Q: A glutamate on a helix of the DUF3343 domain-containing protein from Treponema pedis meets all three CDR loops of a starting nanobody. How does the interface form around it?

Target: MNTEVFAIFSFSSSHYAIAAEIAVKGKEEARLIPLPPEISAGCGLVLRVKEDAVKNTAELLNGAEIPYEEIYKLTVENKKRIAEKYDLL

Starting nanobody: QVQLVESGGGLVQAGGSLRLSCGASGTDISDYAMGWYRQASGKQRELVASITSYGNTYYADSVKGRFTISRDNAKNTVYLQMNSLKPEDTAVYYCKAWRLRGSGYAPYWGQGTQVTVSS

Predicted starting complex, target first:
Amino acid sequence: MNTEVFAIFSFSSSHYAIAAEIAVKGKEEARLIPLPPEISAGCGLVLRVKEDAVKNTAELLNGAEIPYEEIYKLTVENKKRIAEKYDLL
Amino acid sequence: QVQLVESGGGLVQAGGSLRLSCGASGTDISDYAMGWYRQASGKQRELVASITSYGNTYYADSVKGRFTISRDNAKNTVYLQMNSLKPEDTAVYYCKAWRLRGSGYAPYWGQGTQVTVSS
Repeated sequence: MNTEVFAIFSFSSSHYAIAAEIAVKGKEEARLIPLPPEISAGCGLVLRVKEDAVKNTAELLNGAEIPYEEIYKLTVENKKRIAEKYDLL
Repeated sequence: QVQLVESGGGLVQAGGSLRLSCGASGTDISDYAMGWYRQASGKQRELVASITSYGNTYYADSVKGRFTISRDNAKNTVYLQMNSLKPEDTAVYYCKAWRLRGSGYAPYWGQGTQVTVSS
């Protein structure tokens, strides 16, 4: 049974998503991916990072003043995906 | 209450170096991200460098390779080593501390220290 957990940062525009990827490049393993339909039927780019990188990623984006809208937990188990809103401490 | 106090600013000739310090009180900075921002006269404030609570650094392109941010959590202090200074680096430099609580963040700012680079 393979379970992977990621965090997804959403943005109001693709420009912010691209800036976010640049800000974390070389610091965290991160990828821009299409907005998962499990979160919203809309279009766009989101930033995916590993779950343990959420705090560091948020700190980097806040420091660079790159606004994000929401953070989601994306759980991938046996090729199925579940997205749920992420609570930060 | 959290307070940040910058020091180390001053007048320096182009090509010279300065080290800025930001001493924190009222909290332990080990759980905070820290950063340096600057505002030149008539310009918008801009990020210079940041360091996360995990130690990851980020630099503006205009200072990369010349400036180094570091933190000493035991002394509750963050530093900005500024080398190869240019007149364009002239600005008031501000220290900022932030951390996440729930879905937001609550930054603290210092009062600023003037850096003036003469040609």

A: That residue is Glu59. The binder's Ala33 rests against it, Ser53 hydrogen-bonds to it, and Trp98 bonds to its backbone. Nearby, CDR2 covers target Lys27, Lys55, Asn56 and Leu60, while CDR3 reaches target Leu88. Both chains have an Asn56. All structures and binding effects here are computed rather than measured, so they may be mistaken.

Q: What does Y54D+N56P do to the binder?

A: The modelled interface deteriorates sharply. In CDR2, Tyr54 originally lies against target Lys55 and Asn56, and binder Asn56 touches target Lys27 and hydrogen-bonds to target Asn56. The variant has no reliable pose. Aspartate removes an aromatic surface and proline restricts the backbone, so either could be responsible.

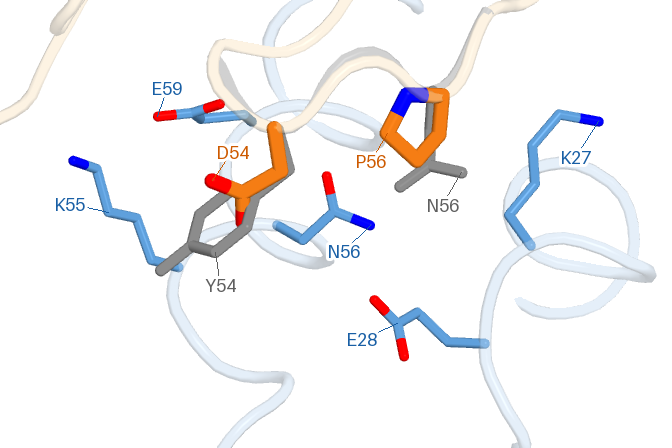
Y54D+N56P is overlaid on the earlier pose, with old side chains gray, new ones orange, and target residues including Lys27, Lys55 and Asn56 blue. Each close-up shows one of several predicted models, with close polar atoms joined by dashes; a bond that most other predictions lack is treated as absent in the text.

Q: What about Y54I alone?

A: It brings a large predicted loss. Isoleucine replaces the ring lying on target Lys55 and Asn56, and no dependable placement emerges. This suggests that the starting sequence relies on something tyrosine supplies.

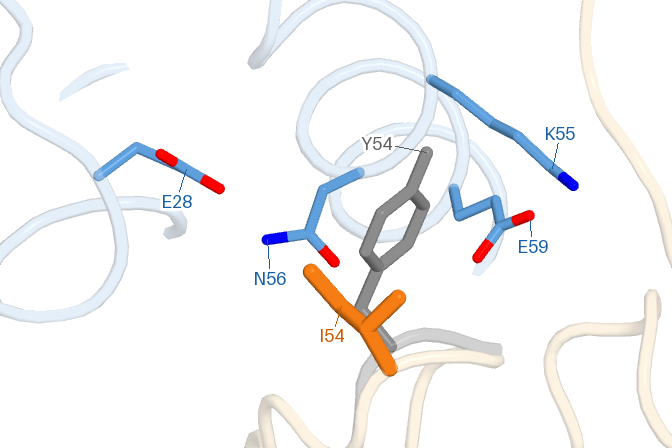
Y54I is overlaid on the earlier pose beside target Lys55 and Asn56.

Q: How does S53V+G102K fare?

A: Predicted binding is greatly reduced. Binder Ser53 bonds to target Glu59 through both backbone and side chain, whereas Gly102 in CDR3 only grazes target Leu88 and Leu89. Valine's lack of a hydroxyl may matter, but the pose is uncertain and the substitutions are not separated.

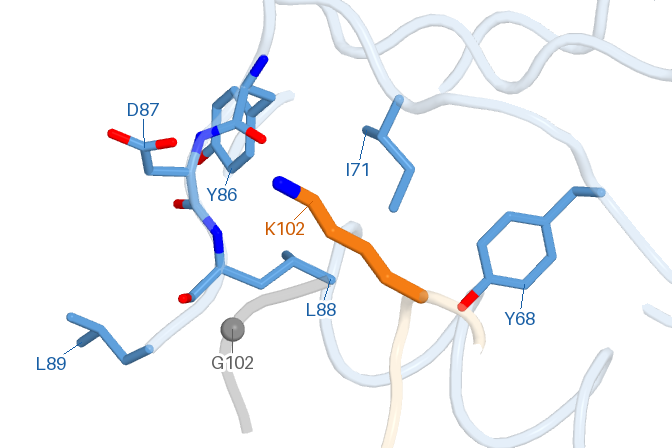
G102K is overlaid on the earlier pose near target Leu88 and Leu89.

Q: And S53I+N56D+Y105D?

A: The predicted loss is large, with no settled pose. The binder gives up the hydroxyl facing target Glu59, the amide facing target Asn56, and the CDR3 ring on target Asn62. Two added negative charges may also suit this glutamate-rich site poorly.

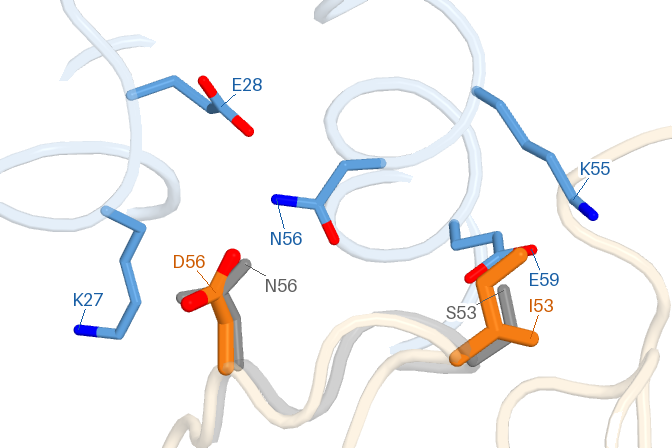
S53I+N56D is overlaid on the earlier pose near target Lys27, Glu28, Asn56 and Glu59.

Q: What follows from D31E+S53L+K96R?

A: The modelled interface deteriorates badly. Glutamate lengthens the CDR1 side chain that forms a salt bridge with target Lys55, leucine removes the hydroxyl bonded to target Glu59, and arginine replaces a CDR3 lysine that skims target Asn62 and Glu65. Without a credible pose, the new contacts are unknown.

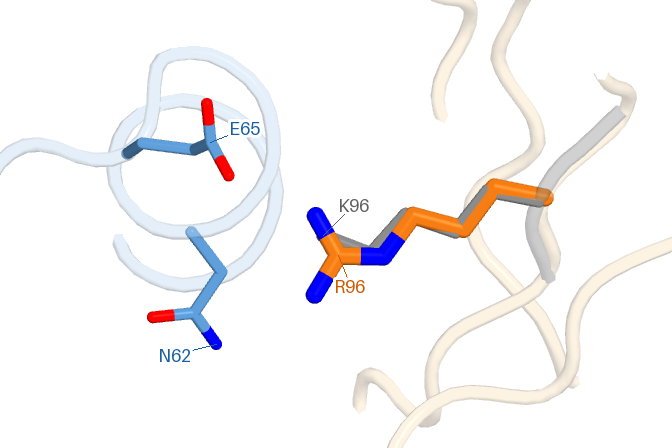
K96R is overlaid on the earlier pose near target Asn62 and Glu65.

Q: What does S53N do by itself?

A: It causes a large predicted loss and leaves the pose unresolved. Asparagine can donate hydrogen bonds, as serine does to target Glu59, so polarity alone is apparently insufficient here.

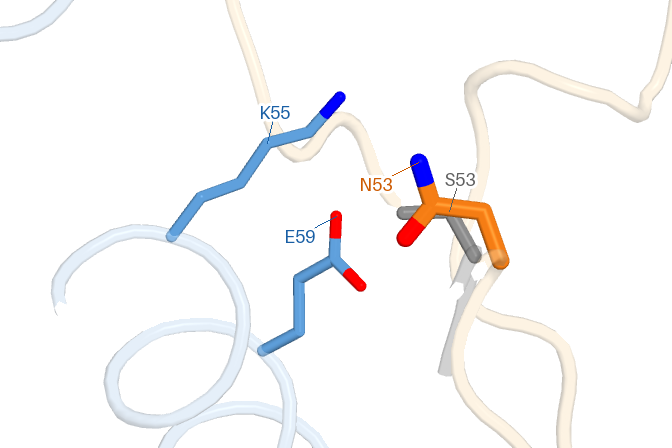
S53N is overlaid on the earlier pose beside target Lys55 and Glu59.

Q: How about L100M?

A: Predicted binding is essentially unchanged. In CDR3, Leu100 sits against target Ala58 and Leu88. The flexible, similarly hydrophobic methionine keeps both and adds Val54 and Lys55, while binder Tyr58 leaves target Ala23. The wider reach brings no evident advantage, and the starting sequence remains the working design.

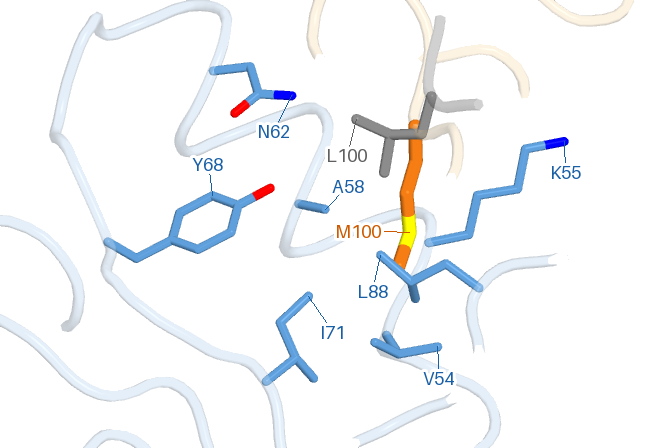
L100M is shown among target Val54, Lys55, Ala58 and Leu88.

Q: What happens with Y32N?

A: The modelled interface improves, and this becomes the working design. Neither residue at this CDR1 position makes steady contact with the target, so the effect is probably indirect. Binder Tyr37 switches its hydrogen bond from the backbone of target Gly63 to Glu65, binder Leu47 gains contact with Glu65, and binder Ser50 bonds to the Gly63 backbone. Binder Thr52 and Tyr58 lose their packing against target Asn56 and Ala23, respectively.

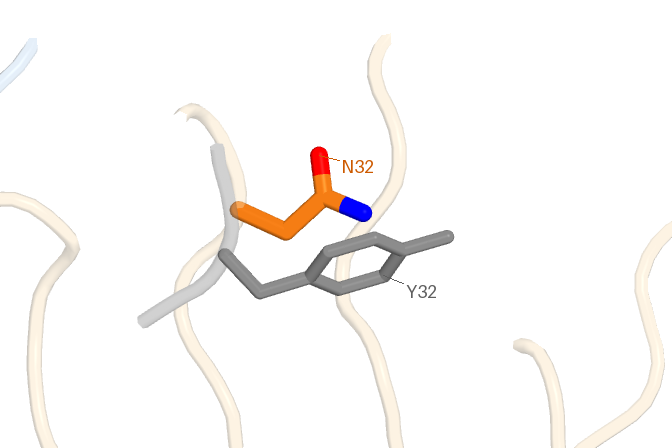
Y32N is shown with no target residue close enough to draw.

Q: What is the result of S53H+G104S?

A: Predicted binding falls steeply, with no trustworthy pose. Histidine replaces the serine bonded to target Glu59, while Gly104 in CDR3 has no steady contact to lose. Replacing glycine can restrict a loop's shape, so the loss cannot be assigned to histidine alone.

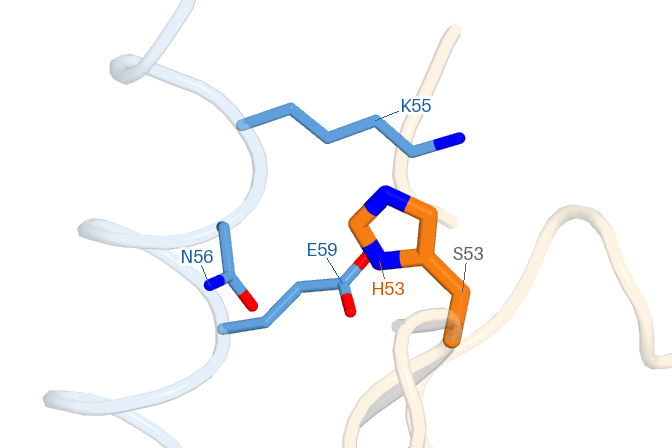
S53H is overlaid on the earlier pose beside target Lys55, Asn56 and Glu59.

Q: And A33V+T52N+N56T?

A: This variant shows a large predicted loss and cannot be placed reliably. Binder Ala33 and Thr52 normally sit against target Glu59, and binder Thr52 and Asn56 both touch target Leu60 and hydrogen-bond to target Asn56. Reshaping all three plausibly disturbs a closely fitted patch.

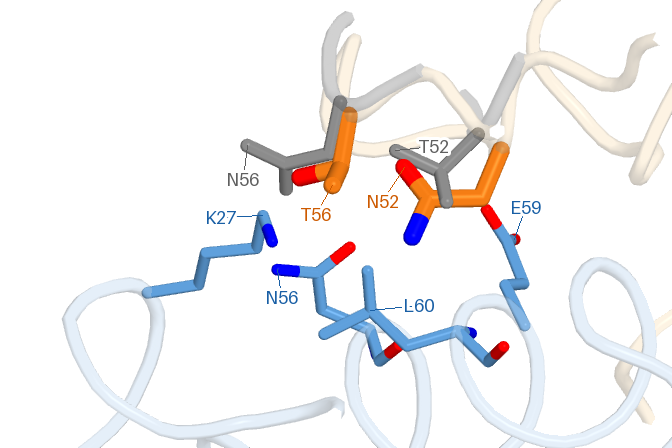
T52N+N56T is overlaid on the earlier pose near target Lys27, Asn56, Glu59 and Leu60.

Q: How does D31R+A106E turn out?

A: It gives a predicted gain, and both substitutions are carried forward. In the working design, binder Asp31 now bonds to target Lys55 through its backbone, and arginine keeps that bond despite the opposite charge. Neither alanine nor glutamate at CDR3 position 106 steadily touches the target. The contacts do not explain the gain.

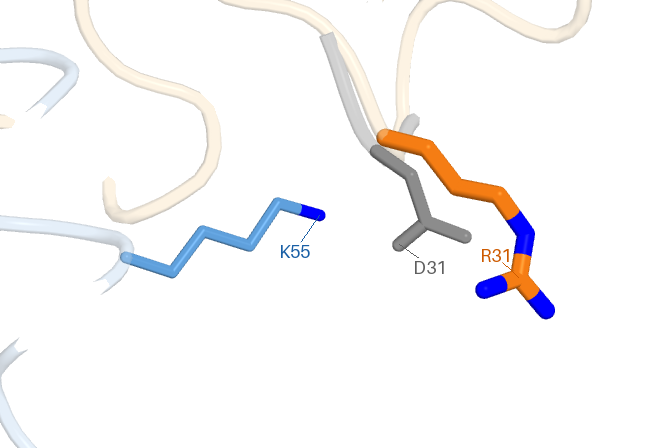
D31R is shown beside target Lys55.

Q: What about T57H+G102D?

A: Predicted binding is much reduced. Thr57 in CDR2 makes a backbone hydrogen bond to target Lys27, which histidine scarcely reaches. Binder Asp102 sits against target Leu89 more fully than glycine, but binder Arg31 loses its bond to target Lys55. The two missing backbone bonds suggest that the loops shift.

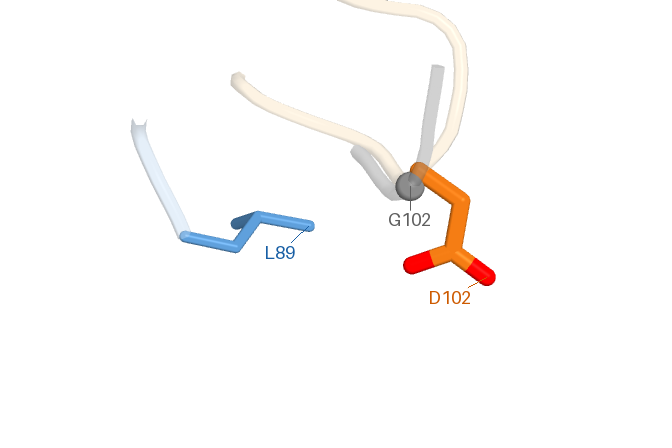
G102D is shown beside target Leu89.

Q: What does R31Y+L100I do?

A: The modelled interface deteriorates greatly. Binder Tyr31 retains the backbone bond to target Lys55. Binder Leu100 lies against target Leu88 and Leu89, whereas isoleucine trades Leu88 for Lys55, and binder Tyr105 picks up target Glu59 and Asn62. Losing the hydrophobic contact between leucines may be costly, though Tyr31 could contribute.

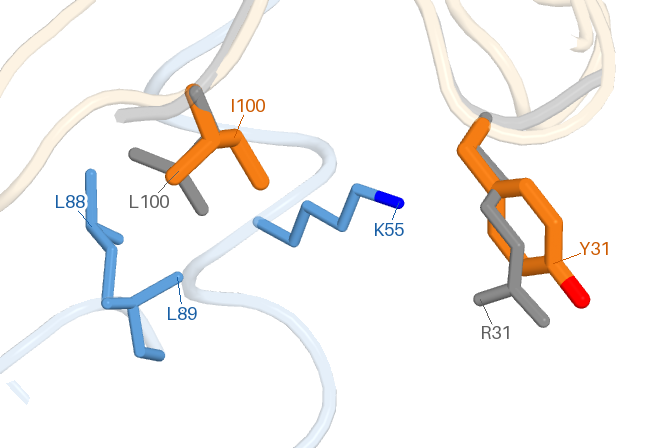
R31Y+L100I is shown with target Lys55, Leu88 and Leu89.

Q: And R31D+Y54I?

A: Predicted binding is improved, making this the working design. The restored Asp31 keeps the backbone bond to target Lys55, and its charge may suit that lysine. Binder Ile54 touches target Asn56 without tyrosine's contact to Lys55, and binder Thr52 regains its packing on target Asn56. Since Y54I alone gives a large predicted loss in the starting sequence, its effect seems to depend on the surrounding residues.

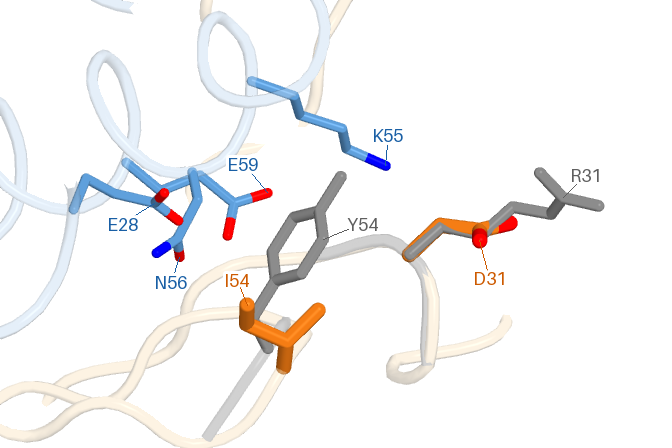
R31D+Y54I is shown near target Lys55 and Asn56.

Q: How does A33G+I54Y+N56D compare?

A: There is a predicted loss. Without alanine's methyl group, binder Gly33 hardly meets target Glu59. Binder Asp56 keeps asparagine's contacts but puts a negative charge near target Glu28. Tyr54 recovers target Lys55, yet the binder loses Asp31's backbone bond and Thr52's packing on target Asn56. Looser packing and repulsion are both plausible causes.

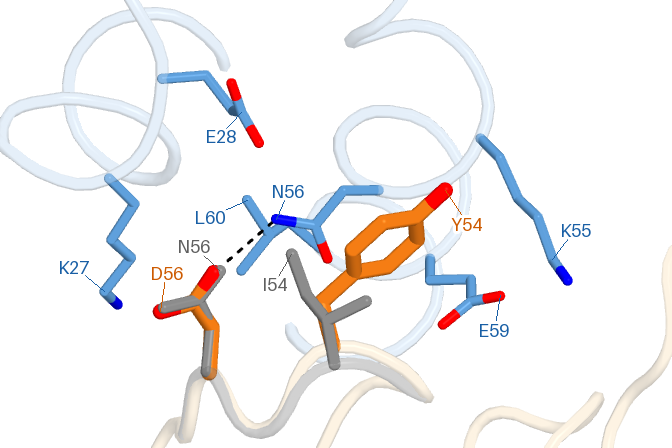
I54Y+N56D is shown with target Lys27, Glu28, Lys55 and Asn56.

Q: What comes of S53H+R101K+G102R?

A: The modelled interface improves, and all three substitutions join the working design. Binder His53 preserves both of serine's hydrogen bonds to target Glu59 and adds packing against Lys55, Asn56 and Glu59. In CDR3, Lys101 only brushes target Leu89, like the arginine before it, while Arg102 rests against it. Binder Tyr37 loses its packing on target Glu65. The added contacts may explain the gain, but histidine also appears in an earlier predicted loss, so context probably matters.

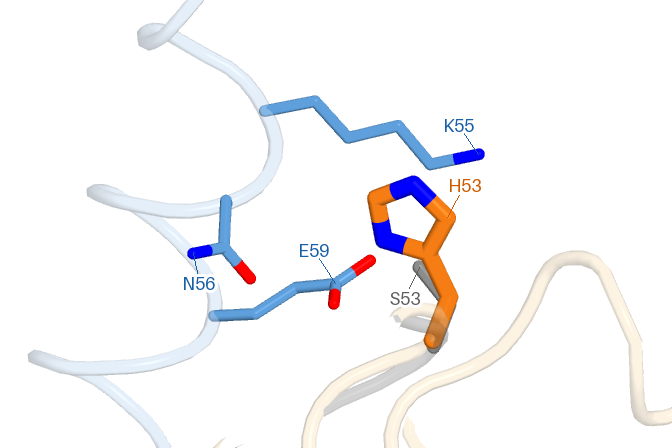
S53H is shown against target Lys55, Asn56 and Glu59.

Q: What about I54Y+Y105W?

A: Predicted binding is reduced. Binder Ile54 sits against target Asn56, which tyrosine now merely grazes. Binder Trp105 keeps tyrosine's contacts with target Ala58 and Leu88, adds Glu59, and hydrogen-bonds to target Tyr68, but binder Tyr37 loses its bond to target Glu65. The larger ring's new contacts apparently do not make up for those lost.

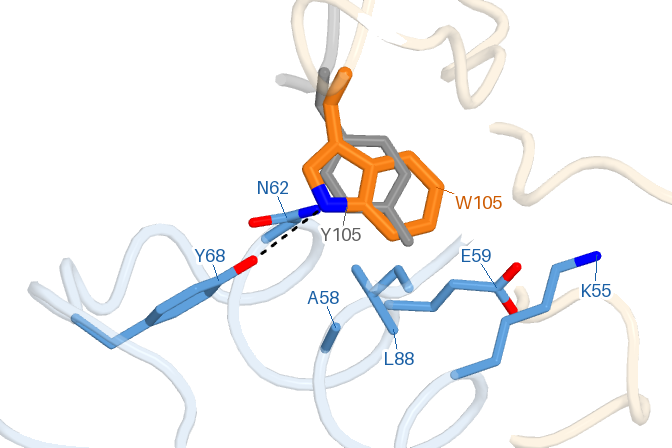
Y105W is shown among target Ala58, Glu59, Tyr68 and Leu88.

Q: How does T52N fare alone?

A: The predicted loss is large, and no convincing pose remains. Binder Thr52 hydrogen-bonds to target Asn56 and fits against Asn56, Glu59 and Leu60. Threonine's compact pairing of hydroxyl and methyl probably suits this partly polar, partly hydrophobic spot better than a longer amide.

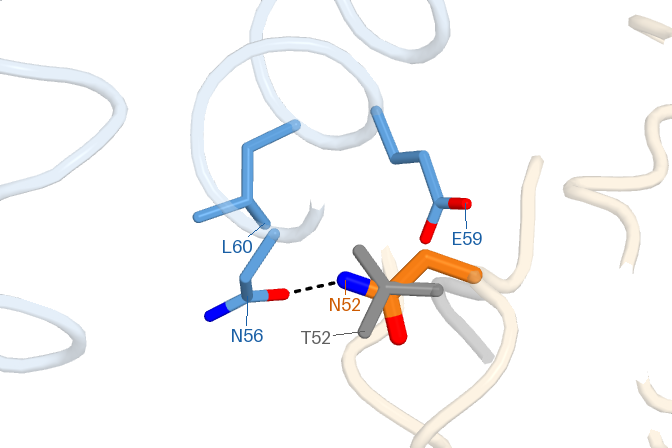
T52N is overlaid on the earlier pose near target Asn56, Glu59 and Leu60.

Q: Which design comes out best overall?

A: It is the working design carrying Y32N+S53H+Y54I+R101K+G102R+A106E, with a confidently modelled interface and a large predicted gain over the start.

Its sequence: QVQLVESGGGLVQAGGSLRLSCGASGTDISDNAMGWYRQASGKQRELVASITHIGNTYYADSVKGRFTISRDNAKNTVYLQMNSLKPEDTAVYYCKAWRLKRSGYEPYWGQGTQVTVSS

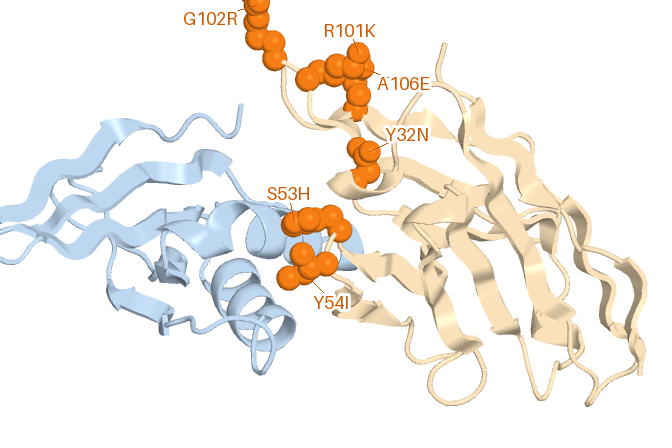
The whole complex shows the target in pale blue and the binder in pale orange, with side chains that differ from the start as orange spheres.

Q: What does this target want from a binder?

A: The predictions favor a CDR2 fitted closely to the helix bearing target Lys55, Asn56, Glu59 and Leu60. On the binder, that means threonine at 52, a residue at 53 that keeps both hydrogen bonds to Glu59, neutral asparagine at 56, and Thr57's backbone bond to target Lys27. His53 and Ile54 suit the final sequence, though neither succeeds in every setting.

Around that core, they favor binder Ala33 against target Glu59 and a backbone bond from position 31 to target Lys55. In CDR3, aromatic Trp98 covers target Asn62 and Gly63, while Leu100, Arg102 and Tyr105 supply packing for the target's terminal leucines. Framework Tyr37 bonds to target Glu65, and binder Asn32 helps without steady contact.

They argue against asparagine at binder position 52 or 53. Less certainly, because the evidence comes from combined substitutions, they disfavor aliphatic side chains at 53, aspartate at 56 near target Glu28, and changes that pull position 100 off target Leu88. Extra contacts alone are no guarantee of a predicted gain, especially when existing hydrogen bonds are lost.